User: The target is a DUF4143 domain-containing protein from a Gammaproteobacteria bacterium.

Target sequence: MPRHILNWVHWRQDAYGDDLALHYFRDRDGREVDFVVTDRREPSLLVECKLSDGGPARGLKYLAGKFPKAEAWQIAATGRKRYKTPAGIRVAPAEVFLSGLV

Starting nanobody: QVQLQESGGGLVQAGGSLRLSCKASGITSIRMVYTWYRQAPGKERELVALIVNRRISRTVDSVKGRFTISRDNVQNTVYLEMNNLKPEDTAVYYCNAFDLLTREDYWGQGTQVTVSS

Reply: All structures and outcomes here come from computational prediction, with no binding measured.

User: What does I56F do, numbering each chain sequentially?

Reply: It scores above the starting design and is carried forward. In the binder's CDR2, Ile56 touches the target's Leu45 and Phe97. Phe56 keeps Leu45 and trades Phe97 for Val37 and Ser44, so the flat ring may cover this largely nonpolar strand surface better. The binder's Arg58 also gains a salt bridge to target Asp39, while losing a hydrogen bond to Ser44's backbone.

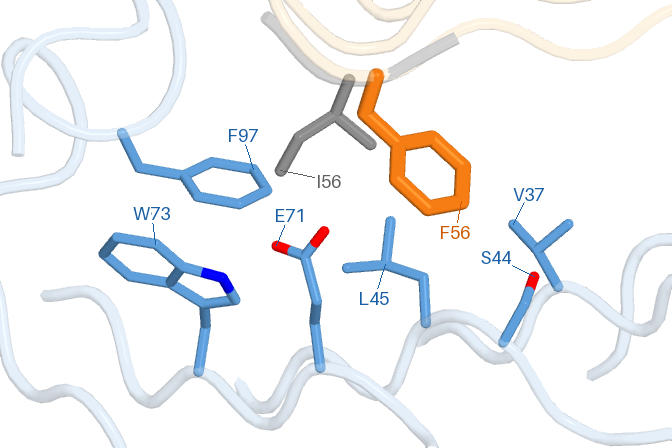
I56F near target Val37, Leu45 and Phe97, with the old side chain gray, the new one orange and target residues blue. Only one of the repeated predictions is pictured each time, with dashes for its possible hydrogen bonds; the text follows the consensus of the predictions, so the two can differ.

User: And N53S?

Reply: This candidate is a poorer predicted binder and is set aside. The binder's Asn53 hydrogen-bonds to the backbone of target Phe97 and touches Leu98 and Gly100. Serine retains only Leu98, probably because it is too short to reach that backbone.

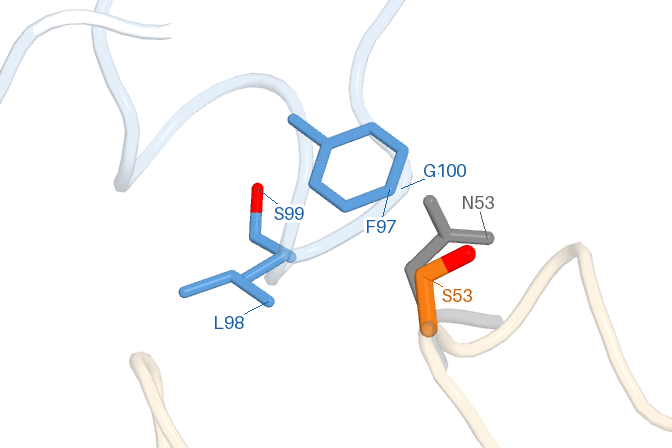
N53S beside target Phe97, Leu98 and Gly100.

User: What about F56P, R103S and D105N together?

Reply: They score far below the best design so far. No reliable binding arrangement emerges. The binder gives up the Phe56 ring and the salt bridge from Arg103 in CDR3 to target Asp34, while its Asp105 has no stable contact to lose. Either loss could matter, as could proline's constraint on the backbone.

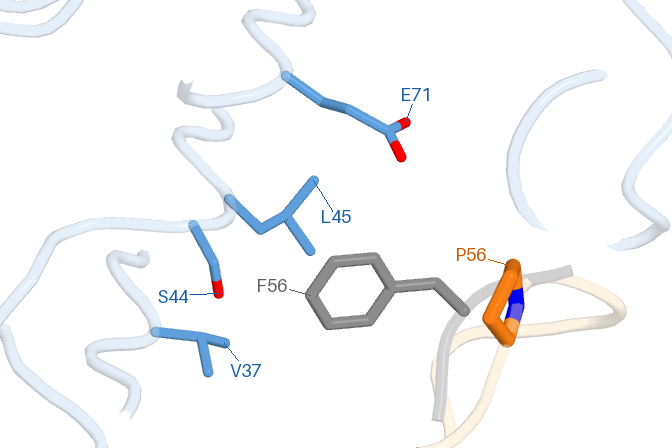
F56P, overlaid on the earlier design's pose, near target Val37, Ser44 and Leu45.

User: How do R31Y, N53D and F56H fare?

Reply: The combination is predicted to be strongly deleterious. The complex is too uncertain to read new contacts from. The binder's Arg31 only grazes target Leu98, so the CDR2 replacements are likelier suspects: aspartate cannot donate Asn53's hydrogen bond, and histidine is more polar than Phe56. Their effects cannot be separated here.

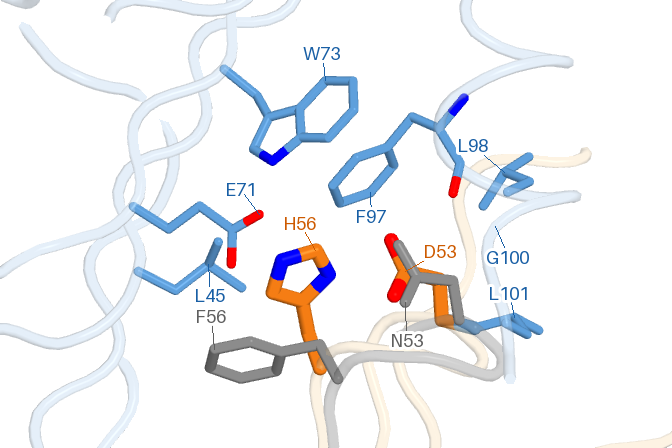
F56H and N53D near target Leu45, Phe97 and Leu98.

User: What happens with V52L, N96L and D105H?

Reply: This is a much poorer predicted binder. It has no dependable placement on the target. Of the original binder residues, only Val52 makes steady contacts, against target Leu45 and Phe97. Leucine might crowd that spot, though the CDR3 replacements could also contribute.

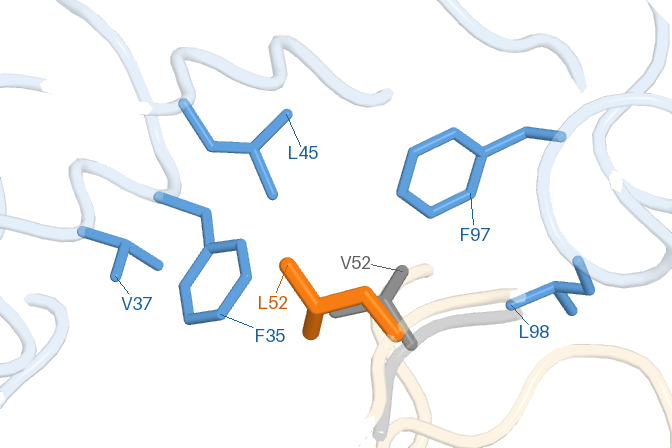
V52L near target Phe35, Leu45 and Phe97.

User: And L50F, V52Y and R55T?

Reply: The candidate scores far below the best design so far. Its position on the target is unresolved. The binder's Leu50 normally rests against target Leu20, Leu22 and Val37, with Val52 alongside, and aromatic rings may be too bulky there. Replacing the binder's Arg55, which touches target Val102, adds another unknown.

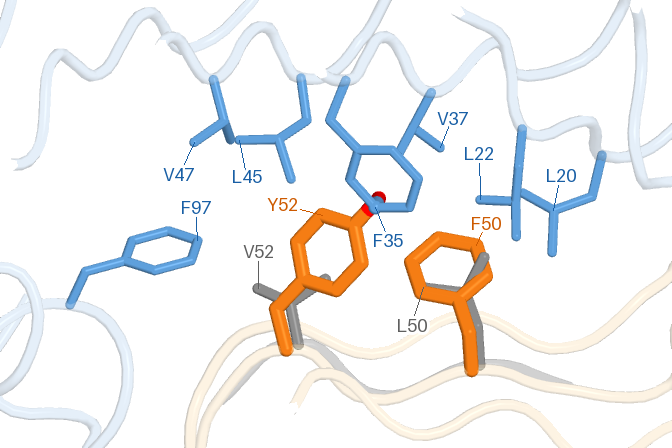
V52Y and L50F near target Leu20, Leu22, Val37 and Leu45.

User: What does N96R do alone?

Reply: It is predicted to be deleterious, so Asn96 stays. That binder residue has no consistent target contact in the best design so far, whereas arginine forms a salt bridge with target Asp14. The contacts don't explain the decline, but they show that an added salt bridge need not help.

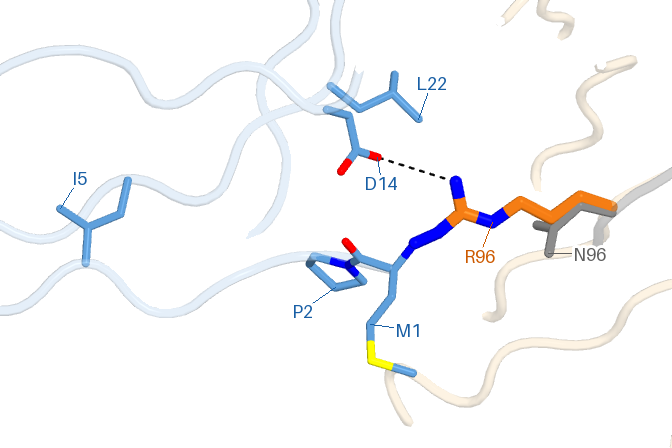
N96R near target Asp14 and Leu22.

User: How about M32L, V33P and R103K?

Reply: Together they make a better predicted binder, and all are kept. In the binder's CDR1, Leu32 brushes target Leu98 where methionine had no steady partner, and Pro33 adds Leu98 to valine's contact with Phe35. The binder's Lys103 preserves the salt bridge to target Asp34 and also nestles against it. Improved nonpolar packing is plausible, but this candidate cannot apportion the credit.

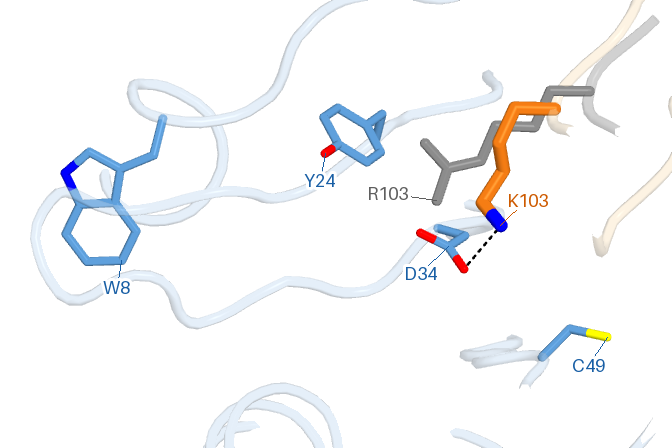
R103K near target Tyr24, Asp34 and Cys49.

User: What is the effect of R31P?

Reply: It is predicted to be neutral and is not adopted. The binder's Arg31 only skims target Glu95 and Leu98, and proline makes no lasting contact, suggesting that arginine contributes little. Elsewhere, gains and losses may cancel: binder Ile30 reaches target Ala77 and Ala94, while binder Pro33 leaves Leu98.

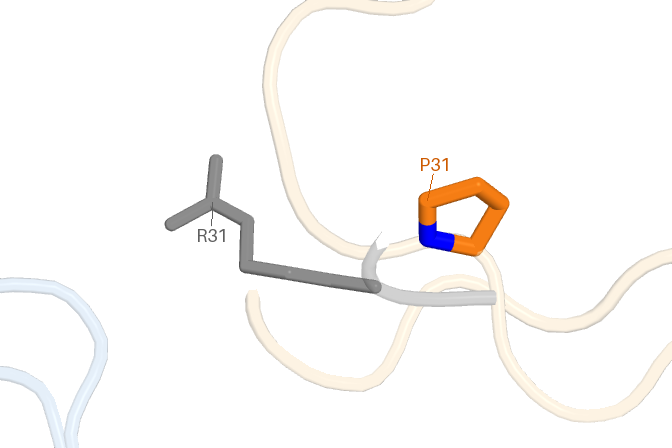
R31P, with the old binder overlaid on the new pose and no target residue close enough to draw.

User: And N53Y, R58E and L100Y?

Reply: These score far below the best design so far. No trustworthy complex is predicted. The binder loses Asn53's hydrogen-bonding amide, and Glu58 puts a negative charge where arginine paired with target Asp39. Tyrosine also adds bulk where binder Leu100 meets target Phe35 and Cys49. Any of these could be responsible.

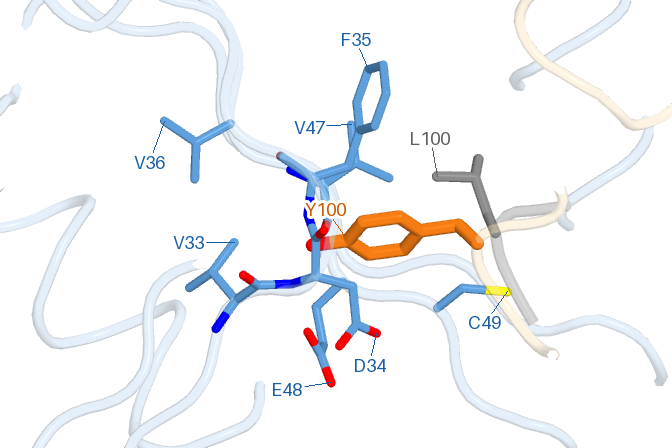
L100Y, overlaid on the earlier design's pose, near target Phe35, Val47 and Cys49.

User: What about L100G?

Reply: It scores about level with the best design so far, which stays unchanged. The binder's Leu100 lies against target Phe35 and Cys49, whereas glycine just grazes Asp34 and Cys49. The binder shifts, and its Ile30 picks up target Cys49, Ile75 and Ala77, perhaps compensating for the missing side chain.

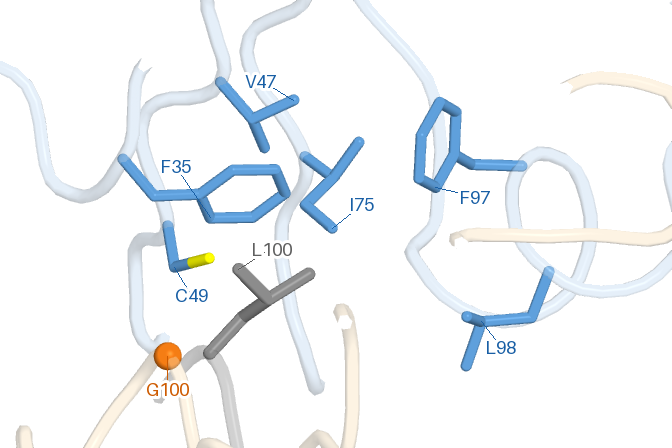
L100G near target Phe35, Cys49 and Ile75.

User: What does K103R do?

Reply: This reversal gives a poorer predicted binder, so lysine remains. Both binder residues form a salt bridge with target Asp34, but arginine lacks lysine's additional packing there. The binder also loses Asp105's salt bridge to target Arg12 and Pro33's contact with Leu98. Lysine's slimmer tip may fit better, supporting a role for R103K in the earlier gain.

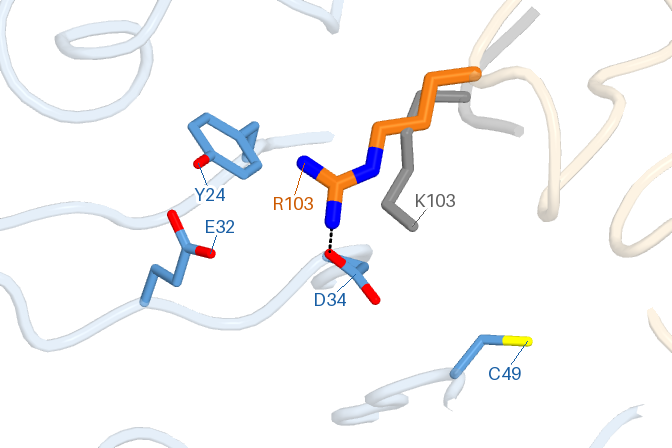
K103R near target Tyr24, Glu32 and Asp34.

User: And V52I?

Reply: It is predicted to be strongly deleterious and is dropped. The binder's Ile52 touches the same target residues as valine: Phe35, Leu45 and Phe97. Nearby, binder Phe56 loses target Ser44. Such modest contact changes don't account for the large decline. Tight space is a possible reason, consistent with the candidates containing leucine or tyrosine here.

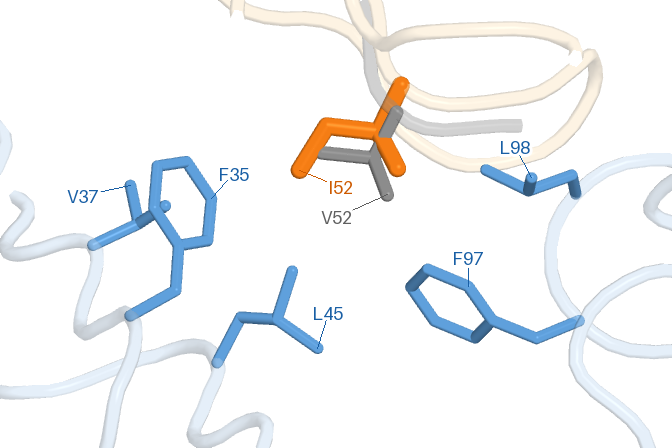
V52I among target Phe35, Leu45 and Phe97.

User: How does F56H fare by itself?

Reply: It scores below the best design so far, and phenylalanine stays. The binder's His56 keeps target Leu45 and gains a hydrogen bond to Glu71, but loses Val37 and Ser44. That polar bond apparently does not repay the lost coverage of the strands.

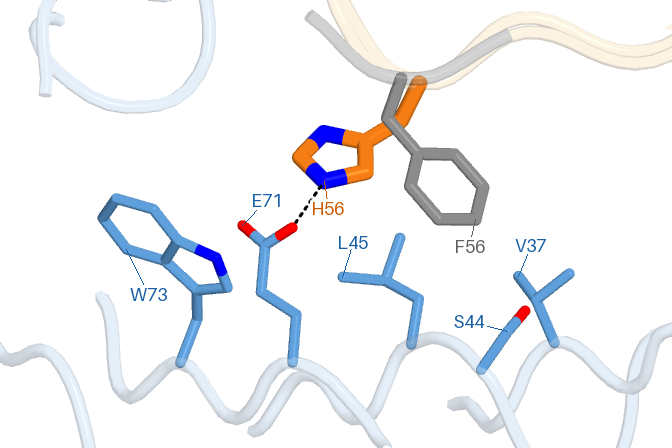
F56H near target Val37, Ser44, Leu45 and Glu71.

User: What about R31F, P33V and F56I?

Reply: The set is predicted to be neutral and is not carried forward. The binder's Phe31 settles against target Cys49, Ala77, Ala94 and Leu98, far beyond arginine's glancing contact. Binder Val33 loses target Leu98, and Ile56 exchanges Val37 and Ser44 for Glu71, Trp73 and Phe97. Since I56F helped earlier, the new ring at position 31 may be offsetting its reversal.

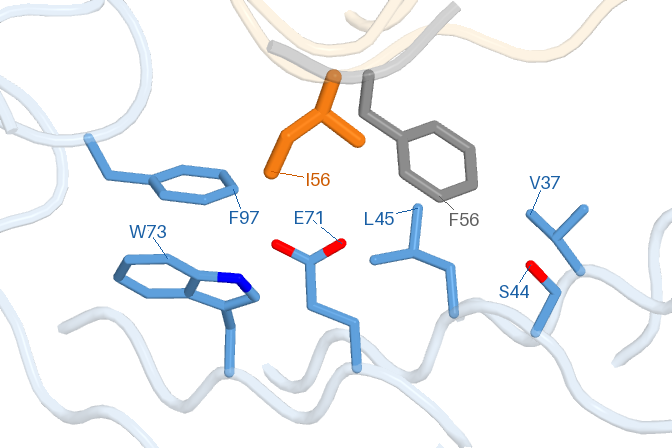
F56I near target Val37, Leu45, Trp73 and Phe97.

User: And R31H, R58L and F98M?

Reply: This candidate is a far poorer predicted binder. The binder's Leu58 still touches target Leu20 but cannot form arginine's salt bridge to Asp39. Binder Met98 loses phenylalanine's contacts with target Arg12 and Phe35, His31 finds no steady partner, and the whole binder shifts. The losses at 58 and 98 look most relevant, though neither is isolated.

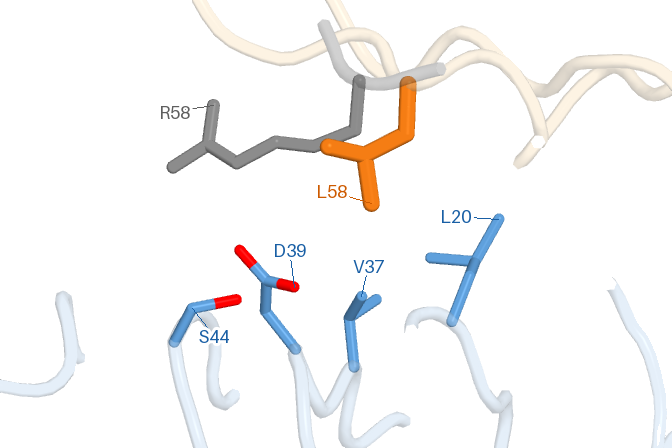
R58L near target Leu20, Val37 and Asp39.

User: What does R55N do?

Reply: It is predicted to be beneficial and joins the best design so far. The binder's Arg55 leans on target Val102, whereas Asn55 hydrogen-bonds to the backbone of Gly100. A short amide may secure the target's C-terminal tail better than a long, flexible side chain.

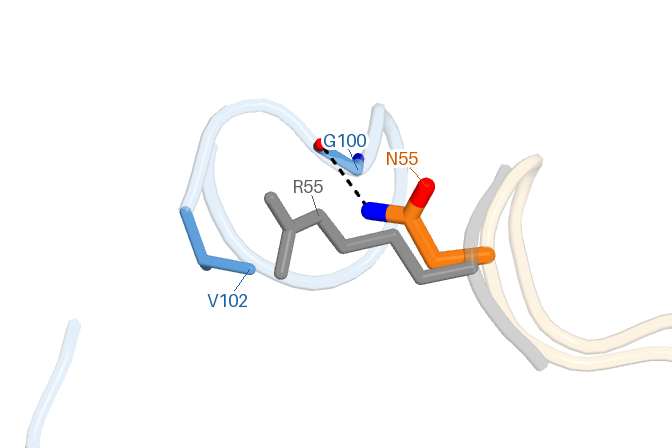
R55N beside target Gly100 and Val102.

User: How about D105G?

Reply: It scores below the best design so far, so aspartate is retained. The binder's Asp105 now pairs with target Arg3, a salt bridge glycine cannot make. Binder Pro33 also loses target Phe35. Both the missing charge and a looser CDR3 backbone could contribute.

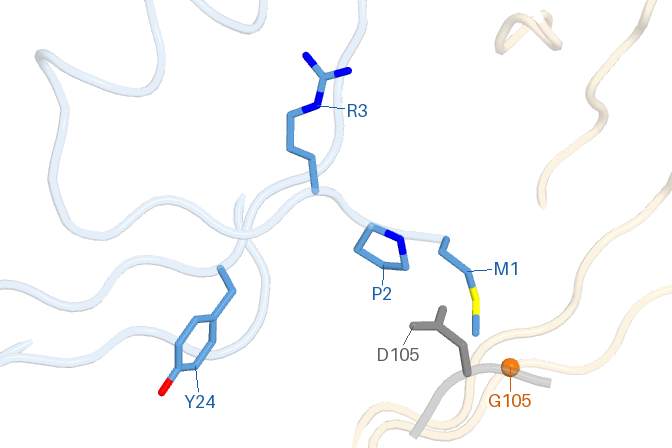
D105G near target Arg3 and Tyr24.

User: And R31I, R54P and E104R?

Reply: They yield a better predicted binder and are carried forward. The binder's Pro54 sits against target Ser99 and Gly100, giving up arginine's hydrogen bond to the Gly100 backbone. Binder Ile31 touches target Leu98 more lightly than arginine did, and position 104 has no steady contact before or after. Meanwhile, binder Leu32 settles onto target Phe35, Phe97 and Leu98. That packing or a stiffer CDR2 may explain the gain, but no replacement can be credited alone.

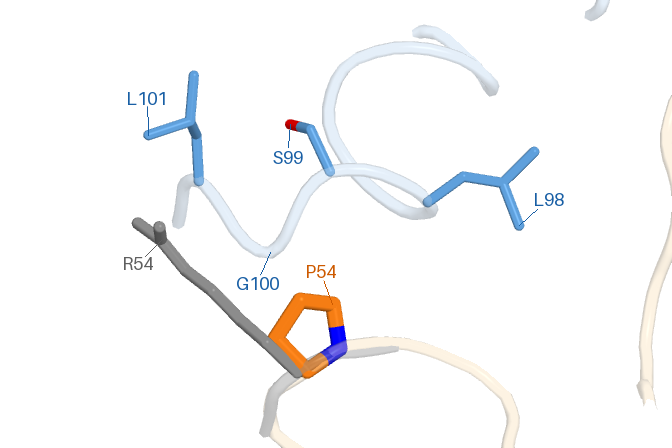
R54P beside target Leu98, Ser99 and Gly100.

User: Which design is best overall?

Reply: That last candidate, which scores far above the start and has a confidently predicted interface. It carries R31I, M32L, V33P, R54P, R55N, I56F, R103K and E104R.

Final sequence: QVQLQESGGGLVQAGGSLRLSCKASGITSIILPYTWYRQAPGKERELVALIVNPNFSRTVDSVKGRFTISRDNVQNTVYLEMNNLKPEDTAVYYCNAFDLLTKRDYWGQGTQVTVSS

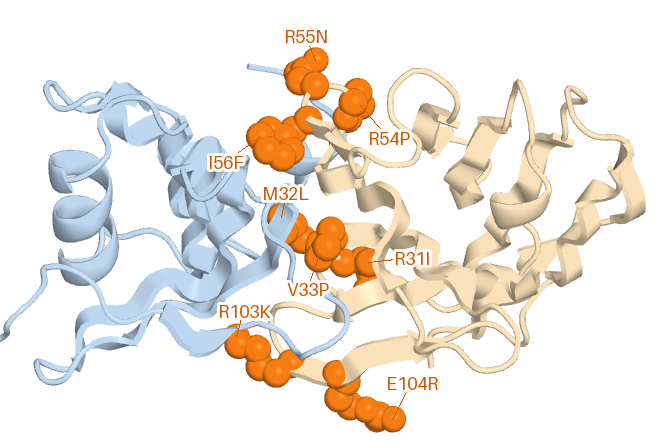
The final complex, with the target pale blue, the binder pale orange and side chains that differ from the start as orange spheres.

User: What does this target want from a binder?

Reply: The predictions favor closely fitted nonpolar side chains over the target's Leu20, Leu22, Phe35, Val37, Leu45, Phe97 and Leu98. The binder covers these with Leu32, Pro33, Leu50, a compact Val52 and an aromatic Phe56. At the target's C-terminal end, they favor the binder's short amides Asn53 and Asn55, which bond to the backbones of Phe97 and Gly100.

Around this core, the modelled binder pairs Lys103 with target Asp34, Arg58 with Asp39, Asp61 with Arg40, and Asp105 with Arg12 or, in an earlier design, Arg3. Single replacements support the choices at 103 and 105, while Arg58 is changed only in combinations and Asp61 is untested.

Binder position 31 appears tolerant, and position 100 can lose its side chain. The predictions argue against enlarging the binder's Val52, shortening Asn53, putting histidine at 56 or arginine at 96 or 103, and reducing Asp105 to glycine. They give no reason to trade good packing for an extra polar bond.